An antibody against this site on the DUF2442 domain-containing protein had a mixed surface to cover. Methionine and aromatic side chains lay close to acidic and basic groups, so burying the greasy parts also meant finding partners for charges that would otherwise face water.

Target sequence: MRKILSCEFNMDTACVELRLDDGTLLSIDCTAVENEVANSMYQRSELDWLIYNDPLAYAELVLNGEPQKYLKEVTNYKHLNN

Starting antibody Fv: VH: QVQLVQSGAEVKKPGASVKVSCKASGYTDNNYYINWVRQAPGQGLEWMGEIRILYSIAYYDEKFQGRVTMTRDTSISTAYMELSRLRSDDTAVYYCARYDPGPSLKNLYWGQGTTVTVSS VL: DIQMTQSPSFLSASVGDRVTITCRASQSISSYLAWYQQKPEKAPKRLIYKASTLQSGVPSRFSGSGSGTEFTLTISSLQPEDFATYYCQQLESFPRTFGQGTKLEIK

Predicted complex (target, then binder):
């Protein structure tokens, strides 16, 4: 299992950029992801929050998860955050 | 609290362009959206487009494609909307509205509006 | 584009009345709808977001309901300051269209 050595949002390119322990460099185009999986403003807001505040969680969601399923769950979820 | 202050009223002739500014003040970072909404006299609200400030990526209603450009300058916390090839039916009040990313888009702020009059 | 149709376009009511305004979407927008109040020569004020969540500072006589294609804004006991025009807006897809508005006049 490859480990993520670094994961940062690059504001100039609008990408989340990763370096993996096997030397792989990945770049996630945040705009392309949003256009594919997040048409609603609420869904874009959830992804943009992750991009800004937790780019690692964003990268794991996009690369290894089901982002459309996640977005449906969190935007239909009644917010009970305290 | 975030405040949005827009540029002053404009009077333009048909065929000209107008550029309206929207400056954010208070506690702000670059992580927000600016929507532009206009309202012709006696008419309803009309969504024009949205710019994602962090990315400088804009989305427009197709009726304004080719005539509208939305930009920003993060160094002065200011968003811009430029409308070209003005017609008399572009006479309206132009509003900027800021959304912050987060749960349910809880935070929304409006500018005071900018009146643009297009007349011969 | 998703079309938003408000009903009625004009409404006249008395202080204390219960008022209901309806907004219909041309296709499903889930719960991604906001309600706005606008008084003359003022920017709109959001009352309700995500169909049913009351904006902080908005009186509890305002409420929103609905999902999918049909949504309602209810004022349980109309007050004189509620004279305004009301708009819905869908936030499901681009363009983020508004309804045509409902003018509320108080007798």
């Amino acid at each position: 299992m490859r480990k993520i050595l670094s994961c940062e949002f690059n504001m100039d390119t609008a990408c989340v950029e990763l370096r993996l322990d096997d030397g792989t460099l990945l770049s996630i185009d945040c705009t392309a992801v949003e256009n594919e999986v997040a048409n609603s403003m609420y869904q874009r807001s959830e992804l943009d929050w992750l991009i800004y505040n937790d780019p690692l969680a964003y990268a794991e969601l996009v690369l290894n998860g089901e982002p459309q399923k996640y977005l449906k769950e969190v935007t239909n979820y009644k917010h009970l955050n305290n | 609290q975030v405040q949005l202050v827009q540029s002053g009223a404009e009077v333009k002739k048909p065929g000209a362009s107008v550029k309206v500014s929207c400056k954010a003040s208070g506690y702000t970072d670059n992580n927000y959206y600016i929507n532009w909404v206009r309202q012709a006299p006696g008419q309803g609200l009309e969504w024009m487009g949205e710019i994602r400030i962090l990315y400088s990526i804009a989305y427009y209603d197709e009726k304004f494609q080719g005539r509208v450009t939305m930009t920003r300058d993060t160094s002065i916390s200011t968003a811009y909307m430029e409308l070209s090839r003005l017609r008399s039916d572009d006479t309206a009040v132009y509003y900027c509205a800021r959304y912050d990313p987060g749960p349910s888009l809880k935070n929304l702020y409006w500018g005071q509006g900018t009146t643009v009059t297009v007349s011969s | 584009d998703i079309q938003m149709t408000q009903s009625p376009s004009f409404l006249s009511a008395s202080v204390g009345d219960r008022v209901t305004i309806t907004c219909r979407a041309s296709q499903s927008i889930s719960s991604y709808l906001a309600w706005y109040q606008q008084k003359p020569e003022k920017a709109p004020k959001r009352l309700i977001y995500k169909a049913s969540t009351l904006q902080s500072g908005v009186p509890s006589r305002f409420s929103g309901s609905g999902s999918g294609t049909e949504f309602t804004l209810t004022i349980s006991s109309l007050q004189p300051e509620d004279f305004a025009t009301y708009y819905c807006q869908q936030l499901e897809s681009f363009p983020r269209t508004f309804g045509q508005g409902t003018k509320l006049e108080i007798k």

Binder residues are marked HC (heavy chain) or LC (light chain), target residues carry no prefix, and numbering is sequential along each chain. All structures and changes in binding described here were predicted by computation, not measured. Each mutant was made from, and compared with, the best design so far, called the incumbent.

## Mutant 1

HC Y59->R + LC K50->D replaced a tyrosine hydrogen-bonded to N35 and R44, and a lysine that lay against Y42 and bonded to it and the T75 backbone. The pair was predicted to be very harmful and was dropped. No reliable pose emerged, though arginine near R44 may have been repelled.

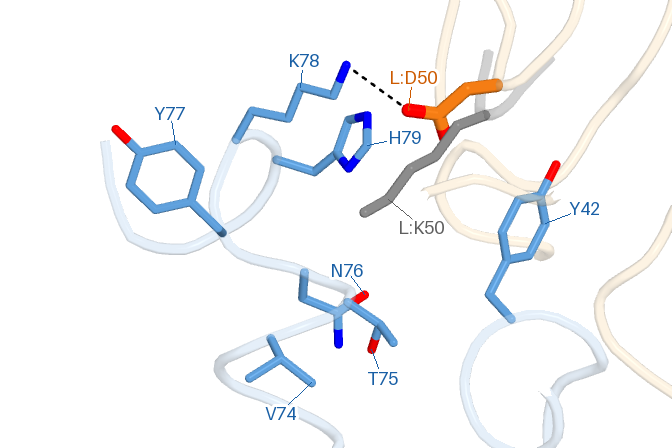
LC K50->D near Y42 and T75, with the old side chain gray, the new one orange and target residues blue. Only one of the repeated predictions is pictured each time, with dashes for its possible hydrogen bonds; some don't hold up in repeat predictions, and the text doesn't count them.

## Mutant 2

In HC D29->F + HC D100->Q + LC L33->Y, the first aspartate had rested on Y52, the second had grazed S45, and the leucine had no lasting target contact. This mutant underperformed badly in silico and was discarded. It could not be placed confidently on the target, leaving the cause unknown.

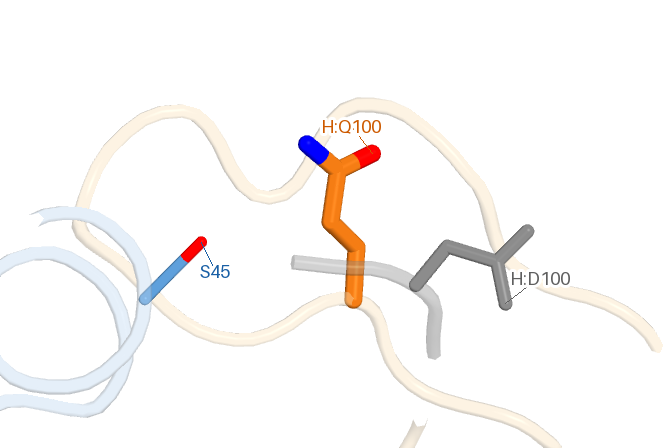
HC D100->Q near S45, with the mutant overlaid on the incumbent's pose.

## Mutant 3

HC G102->K + HC S104->N + LC L91->R altered both CDR3 loops. The glycine backbone had bonded to S45, the serine had brushed Y42 and E46, and the leucine had packed against M41 and Y42 while pairing backbones with M41. Binding was predicted to weaken greatly, so the incumbent stayed. The pose was uncertain, but long cationic side chains plausibly fitted poorly in such close quarters.

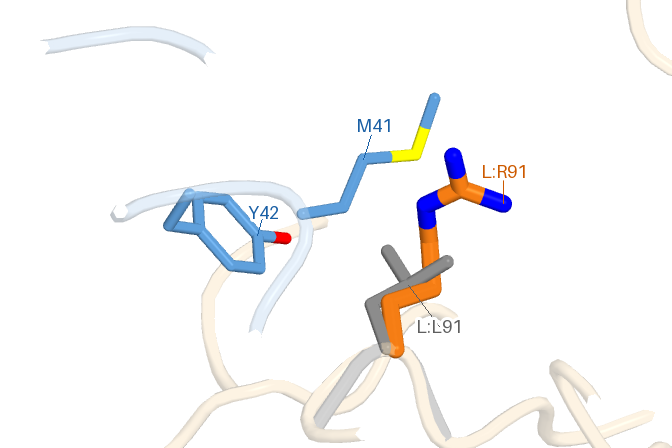
LC L91->R beside M41 and Y42, overlaid on the incumbent's pose.

## Mutant 4

HC S56->P + LC R96->A changed a serine without steady contacts and an arginine that touched M41, bonded to the N39 backbone and sat near the like charge of R44. The mutations were predicted to be harmless but offered no gain and were not kept. Alanine still touched M41, and proline stayed clear of the target. Relief of repulsion may have offset the lost hydrogen bonds.

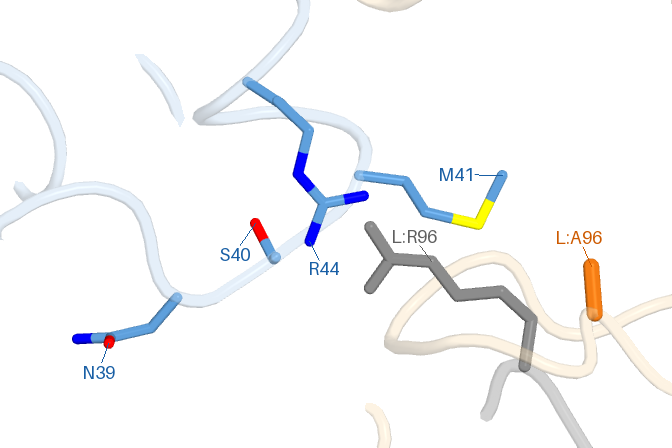
LC R96->A among N39, M41 and R44.

## Mutant 5

HC D29->F + HC Y33->I replaced the aspartate on Y52 and a tyrosine that packed against M41 and D48, hydrogen-bonding to D48 and the S45 backbone. Together they were predicted to destabilize the complex severely and were rejected. No dependable structure resulted. Isoleucine lacks tyrosine's reach and hydroxyl, but HC D29->F, shared with mutant 2, was also suspect.

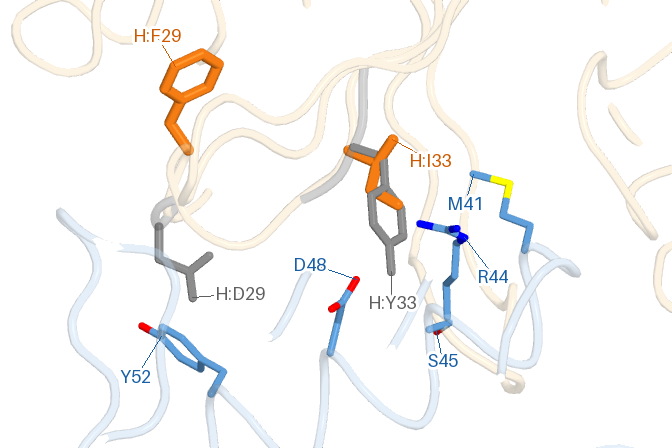
HC Y33->I and HC D29->F near M41, D48 and Y52, overlaid on the incumbent's pose.

## Mutant 6

Next came HC R52->K + LC Y32->F + LC F94->S. The arginine had formed a salt bridge with D48, the tyrosine had covered S40 and Y42 and bonded to T75, and the phenylalanine had leaned on R44. The combination was predicted to improve binding and became the incumbent.

HC K52 bridged both E34 and D48, while LC F32 packed against S40, Y42 and T75. LC S94 left the interface, and R44 gained a salt bridge with HC E50. Better charge pairing probably outweighed the hydrogen bonds lost, including two from HC Y55, although no mutation was tested alone.

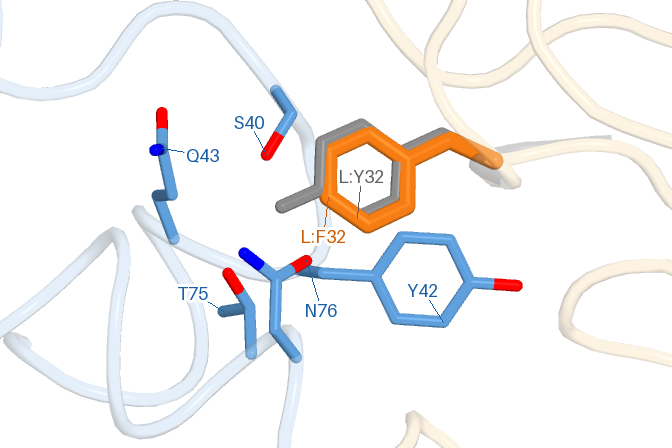
LC Y32->F beside S40, Y42 and T75.

## Mutant 7

LC S31->L + LC R96->L exchanged a serine with no steady partner and the arginine that contacted N39 and M41 near R44. This mutant outperformed the incumbent in silico and replaced it. LC L31 reached K78, LC L96 lightly touched M41, and hydrogen bonds formed from HC D29 to Y52 and HC Y55 to D48. Removing a positive charge near R44 may have contributed, but HC K52 now approached that residue, and removing the same charge in mutant 4 had brought no net gain.

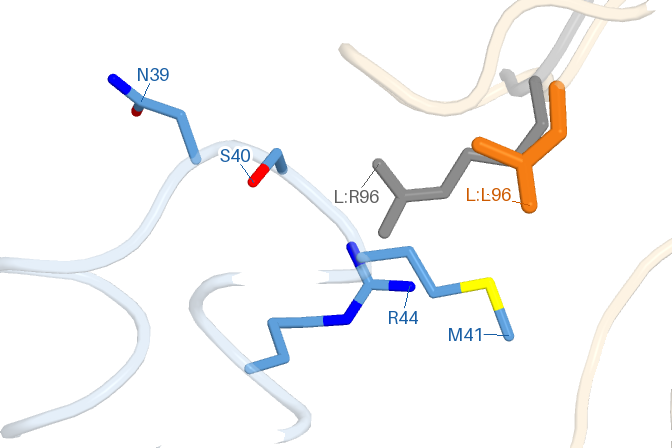
LC R96->L among N39, M41 and R44.

## Mutant 8

HC N31->G + LC F32->H affected an asparagine resting on Y52 and the ring covering S40, Y42 and T75. The pair was predicted to impair binding and was set aside. Glycine scarcely reached Y52, HC D29 lost its hold on that residue, and histidine retained only Y42. Thinner packing at both patches was the likely cost.

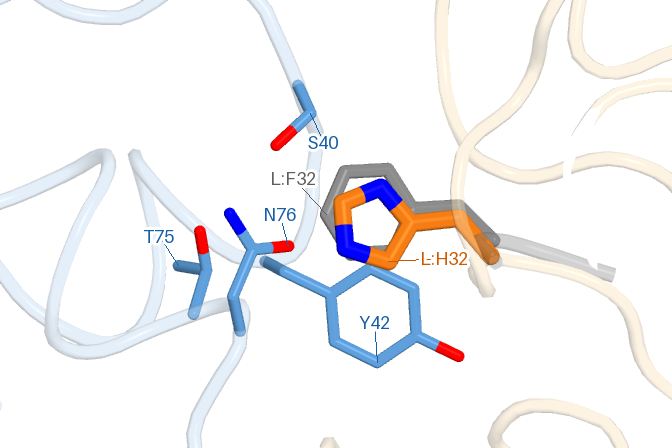
LC F32->H near S40, Y42 and T75.

## Mutant 9

HC N31->L + HC L54->I changed two neighbors of Y52, the second of which also touched F9. Predicted binding was essentially unchanged, and the incumbent remained. Isoleucine kept both contacts, and HC L31 spread across D48, W49 and Y52. That added packing may have been offset by losing the bond from HC D29 to Y52 and the contact of HC P101 with D48.

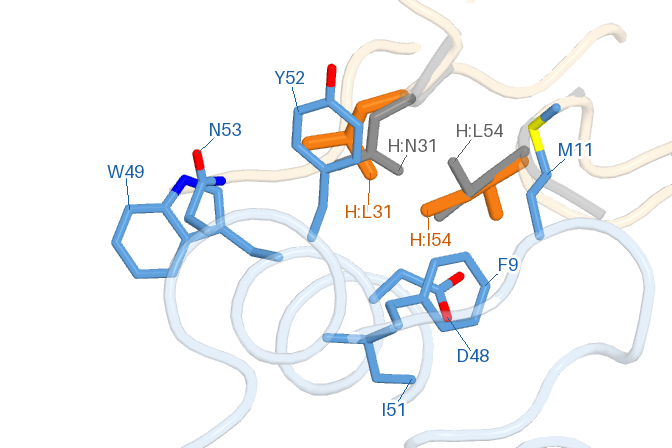
HC N31->L and HC L54->I near F9, W49 and Y52.

## Mutant 10

In HC Y33->D + HC S104->W, the tyrosine had lain against M41, S45 and D48, bonding to D48 and the R44 backbone, while the serine had merely grazed Y42. The change was predicted to weaken binding sharply and was rejected. Tryptophan found Y42 and L80, but aspartate lost the tyrosine's contacts and put a negative charge beside D48, which probably overwhelmed any benefit.

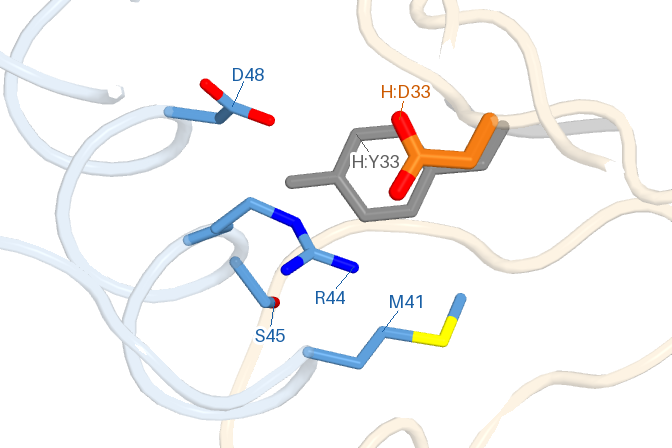
HC Y33->D near M41, S45 and D48.

## Mutant 11

HC L54->I + LC F32->H + LC E92->Y replaced the leucine on F9 and Y52, the ring on S40, Y42 and T75, and a glutamate that paired backbones with S40. In silico, the mutant underperformed by a wide margin and was dropped. Isoleucine added M11, and histidine kept Y42 while bonding to S40 and N76. Tyrosine, however, only skimmed N39 through M41, and the backbone bond vanished. Since mutant 9 had tolerated the isoleucine, the LC mutations were the likelier cause.

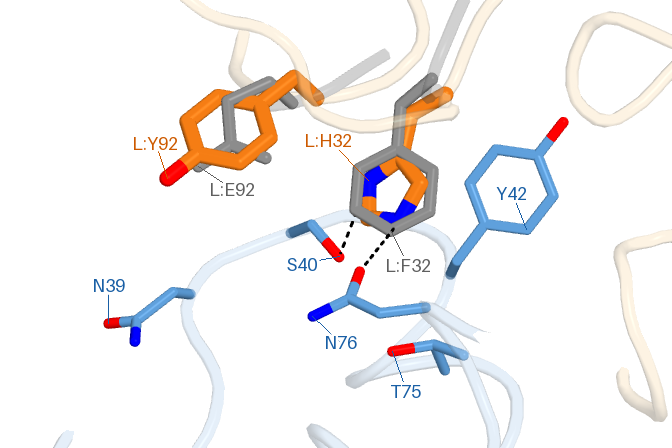
LC F32->H and LC E92->Y near S40, Y42 and N76.

## Mutant 12

HC N31->F + LC Y49->T changed the asparagine on Y52 and a framework tyrosine at the edge of Y42. The mutations were predicted to strengthen binding, and both were carried forward. HC F31 lay against D48, W49 and Y52, and LC T49 hydrogen-bonded to Y42, although a few HC contacts were lost. Leucine had reached the same three residues in mutant 9 without net gain, so the advantage may have come from the aromatic ring, the new hydrogen bond, or both.

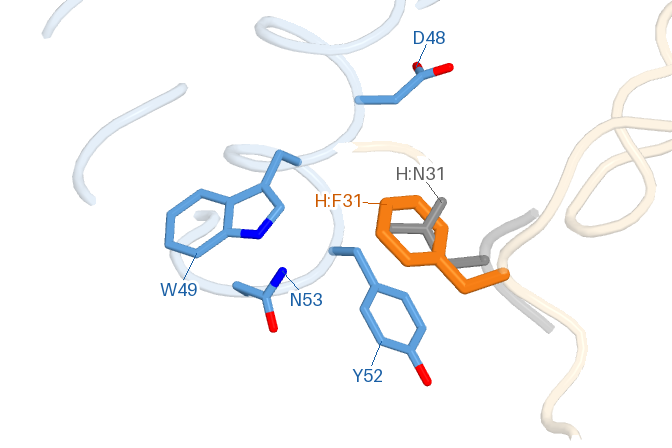
HC N31->F beside D48, W49 and Y52.

## Mutant 13

LC S30->Q + LC S93->G replaced serines that had brushed N76 and N39, respectively. The effect was predicted to be neutral, and neither was kept. Glutamine found no steady partner and glycine still grazed N39, suggesting that these side chains contributed little.

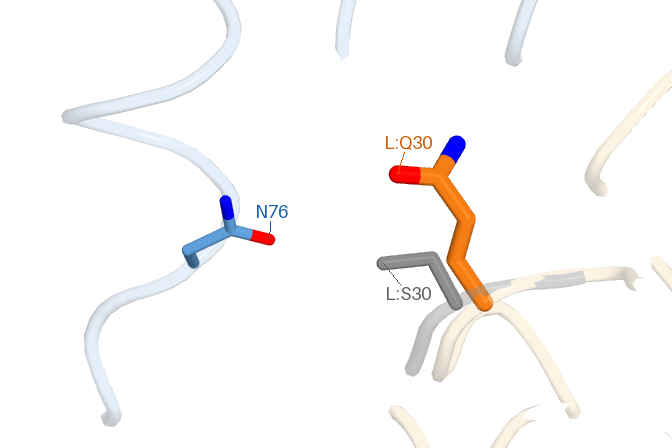
LC S30->Q near N76.

## Mutant 14

HC K52->Y + LC L91->M exchanged the lysine bridging E34 and D48 and the leucine contacting M41 and Y42. A large destabilization of the complex was predicted, so the incumbent stood. Tyrosine rested on R44 but could form neither salt bridge. Methionine kept Y42 while losing both the packing and the backbone bond with M41. Either loss could have explained the result.

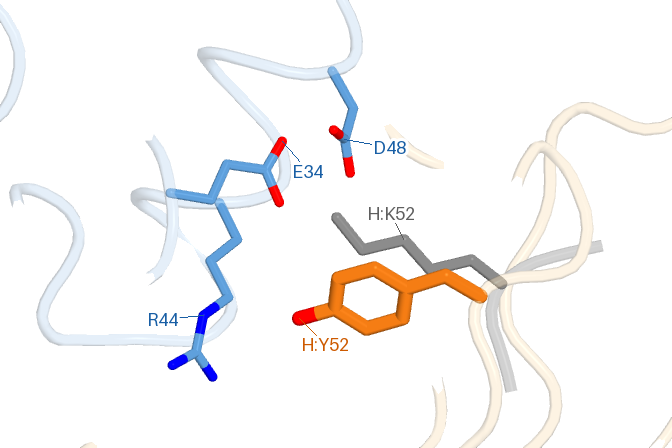
HC K52->Y among E34, R44 and D48.

## Mutant 15

HC Y99->F + LC S30->A removed hydroxyls from a tyrosine on M41 and a serine just touching N76. Both together were predicted to be harmless, with no advantage to displace the incumbent. Alanine made no lasting contact, while phenylalanine still met M41, implying that this contact did not need the hydroxyl.

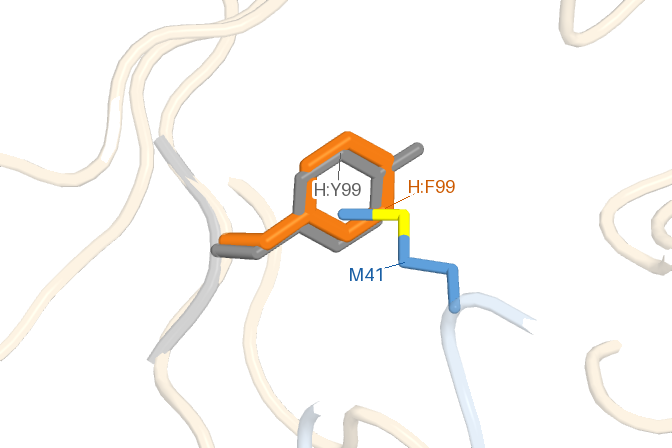
HC Y99->F beside M41.

## Mutant 16

LC L31->Q + LC S93->H altered the leucine on K78 and the serine grazing N39. The mutant roughly matched the incumbent in silico and was not adopted. Glutamine traded K78 for faint contacts with T75 and N76, and histidine only brushed N39. Packing against K78 therefore appeared dispensable.

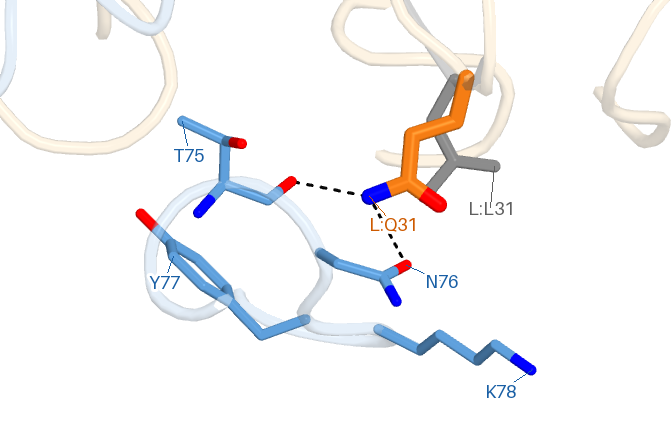
LC L31->Q near T75, N76 and K78.

## The resulting design

Mutant 12 was the best overall and was predicted to bind far better than the start. It carried HC N31->F + HC R52->K + LC S31->L + LC Y32->F + LC Y49->T + LC F94->S + LC R96->L, and its interface was modelled with confidence.

Final sequence: VH: QVQLVQSGAEVKKPGASVKVSCKASGYTDNFYYINWVRQAPGQGLEWMGEIKILYSIAYYDEKFQGRVTMTRDTSISTAYMELSRLRSDDTAVYYCARYDPGPSLKNLYWGQGTTVTVSS VL: DIQMTQSPSFLSASVGDRVTITCRASQSISLFLAWYQQKPEKAPKRLITKASTLQSGVPSRFSGSGSGTEFTLTISSLQPEDFATYYCQQLESSPLTFGQGTKLEIK

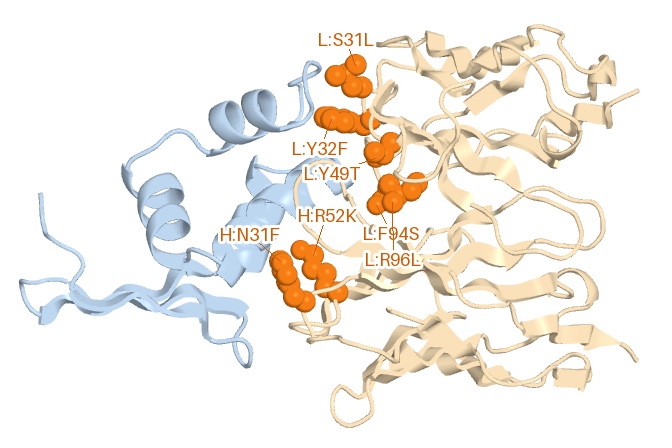
The final complex, with the target pale blue, the binder pale orange and side chains that differ from the start as orange spheres.

The predictions favored a largely hydrophobic cover for M41 and Y42, built from rings at HC 99 and LC 32 and leucines at HC 105, LC 91 and LC 96. Backbone hydrogen bonds from LC L91, LC E92 and HC G102 secured this region, with LC T49 and LC K50 also bonding to Y42. At the charged patch, they favored lysine at HC 52 between E34 and D48, tyrosine at HC 33 bonded to D48, and glutamate at HC 50 opposite R44. The aromatic patch suited phenylalanine at HC 31 against W49 and Y52, and a branched aliphatic residue at HC 54 against F9.

LC 30, 31 and 93 tolerated the substitutions tried. Although mutations were always combined, the predictions argued against an acid beside D48, histidine at LC 32, loss of the positive charge at HC 52, and changes that disturbed the backbone bonds to S40 and M41.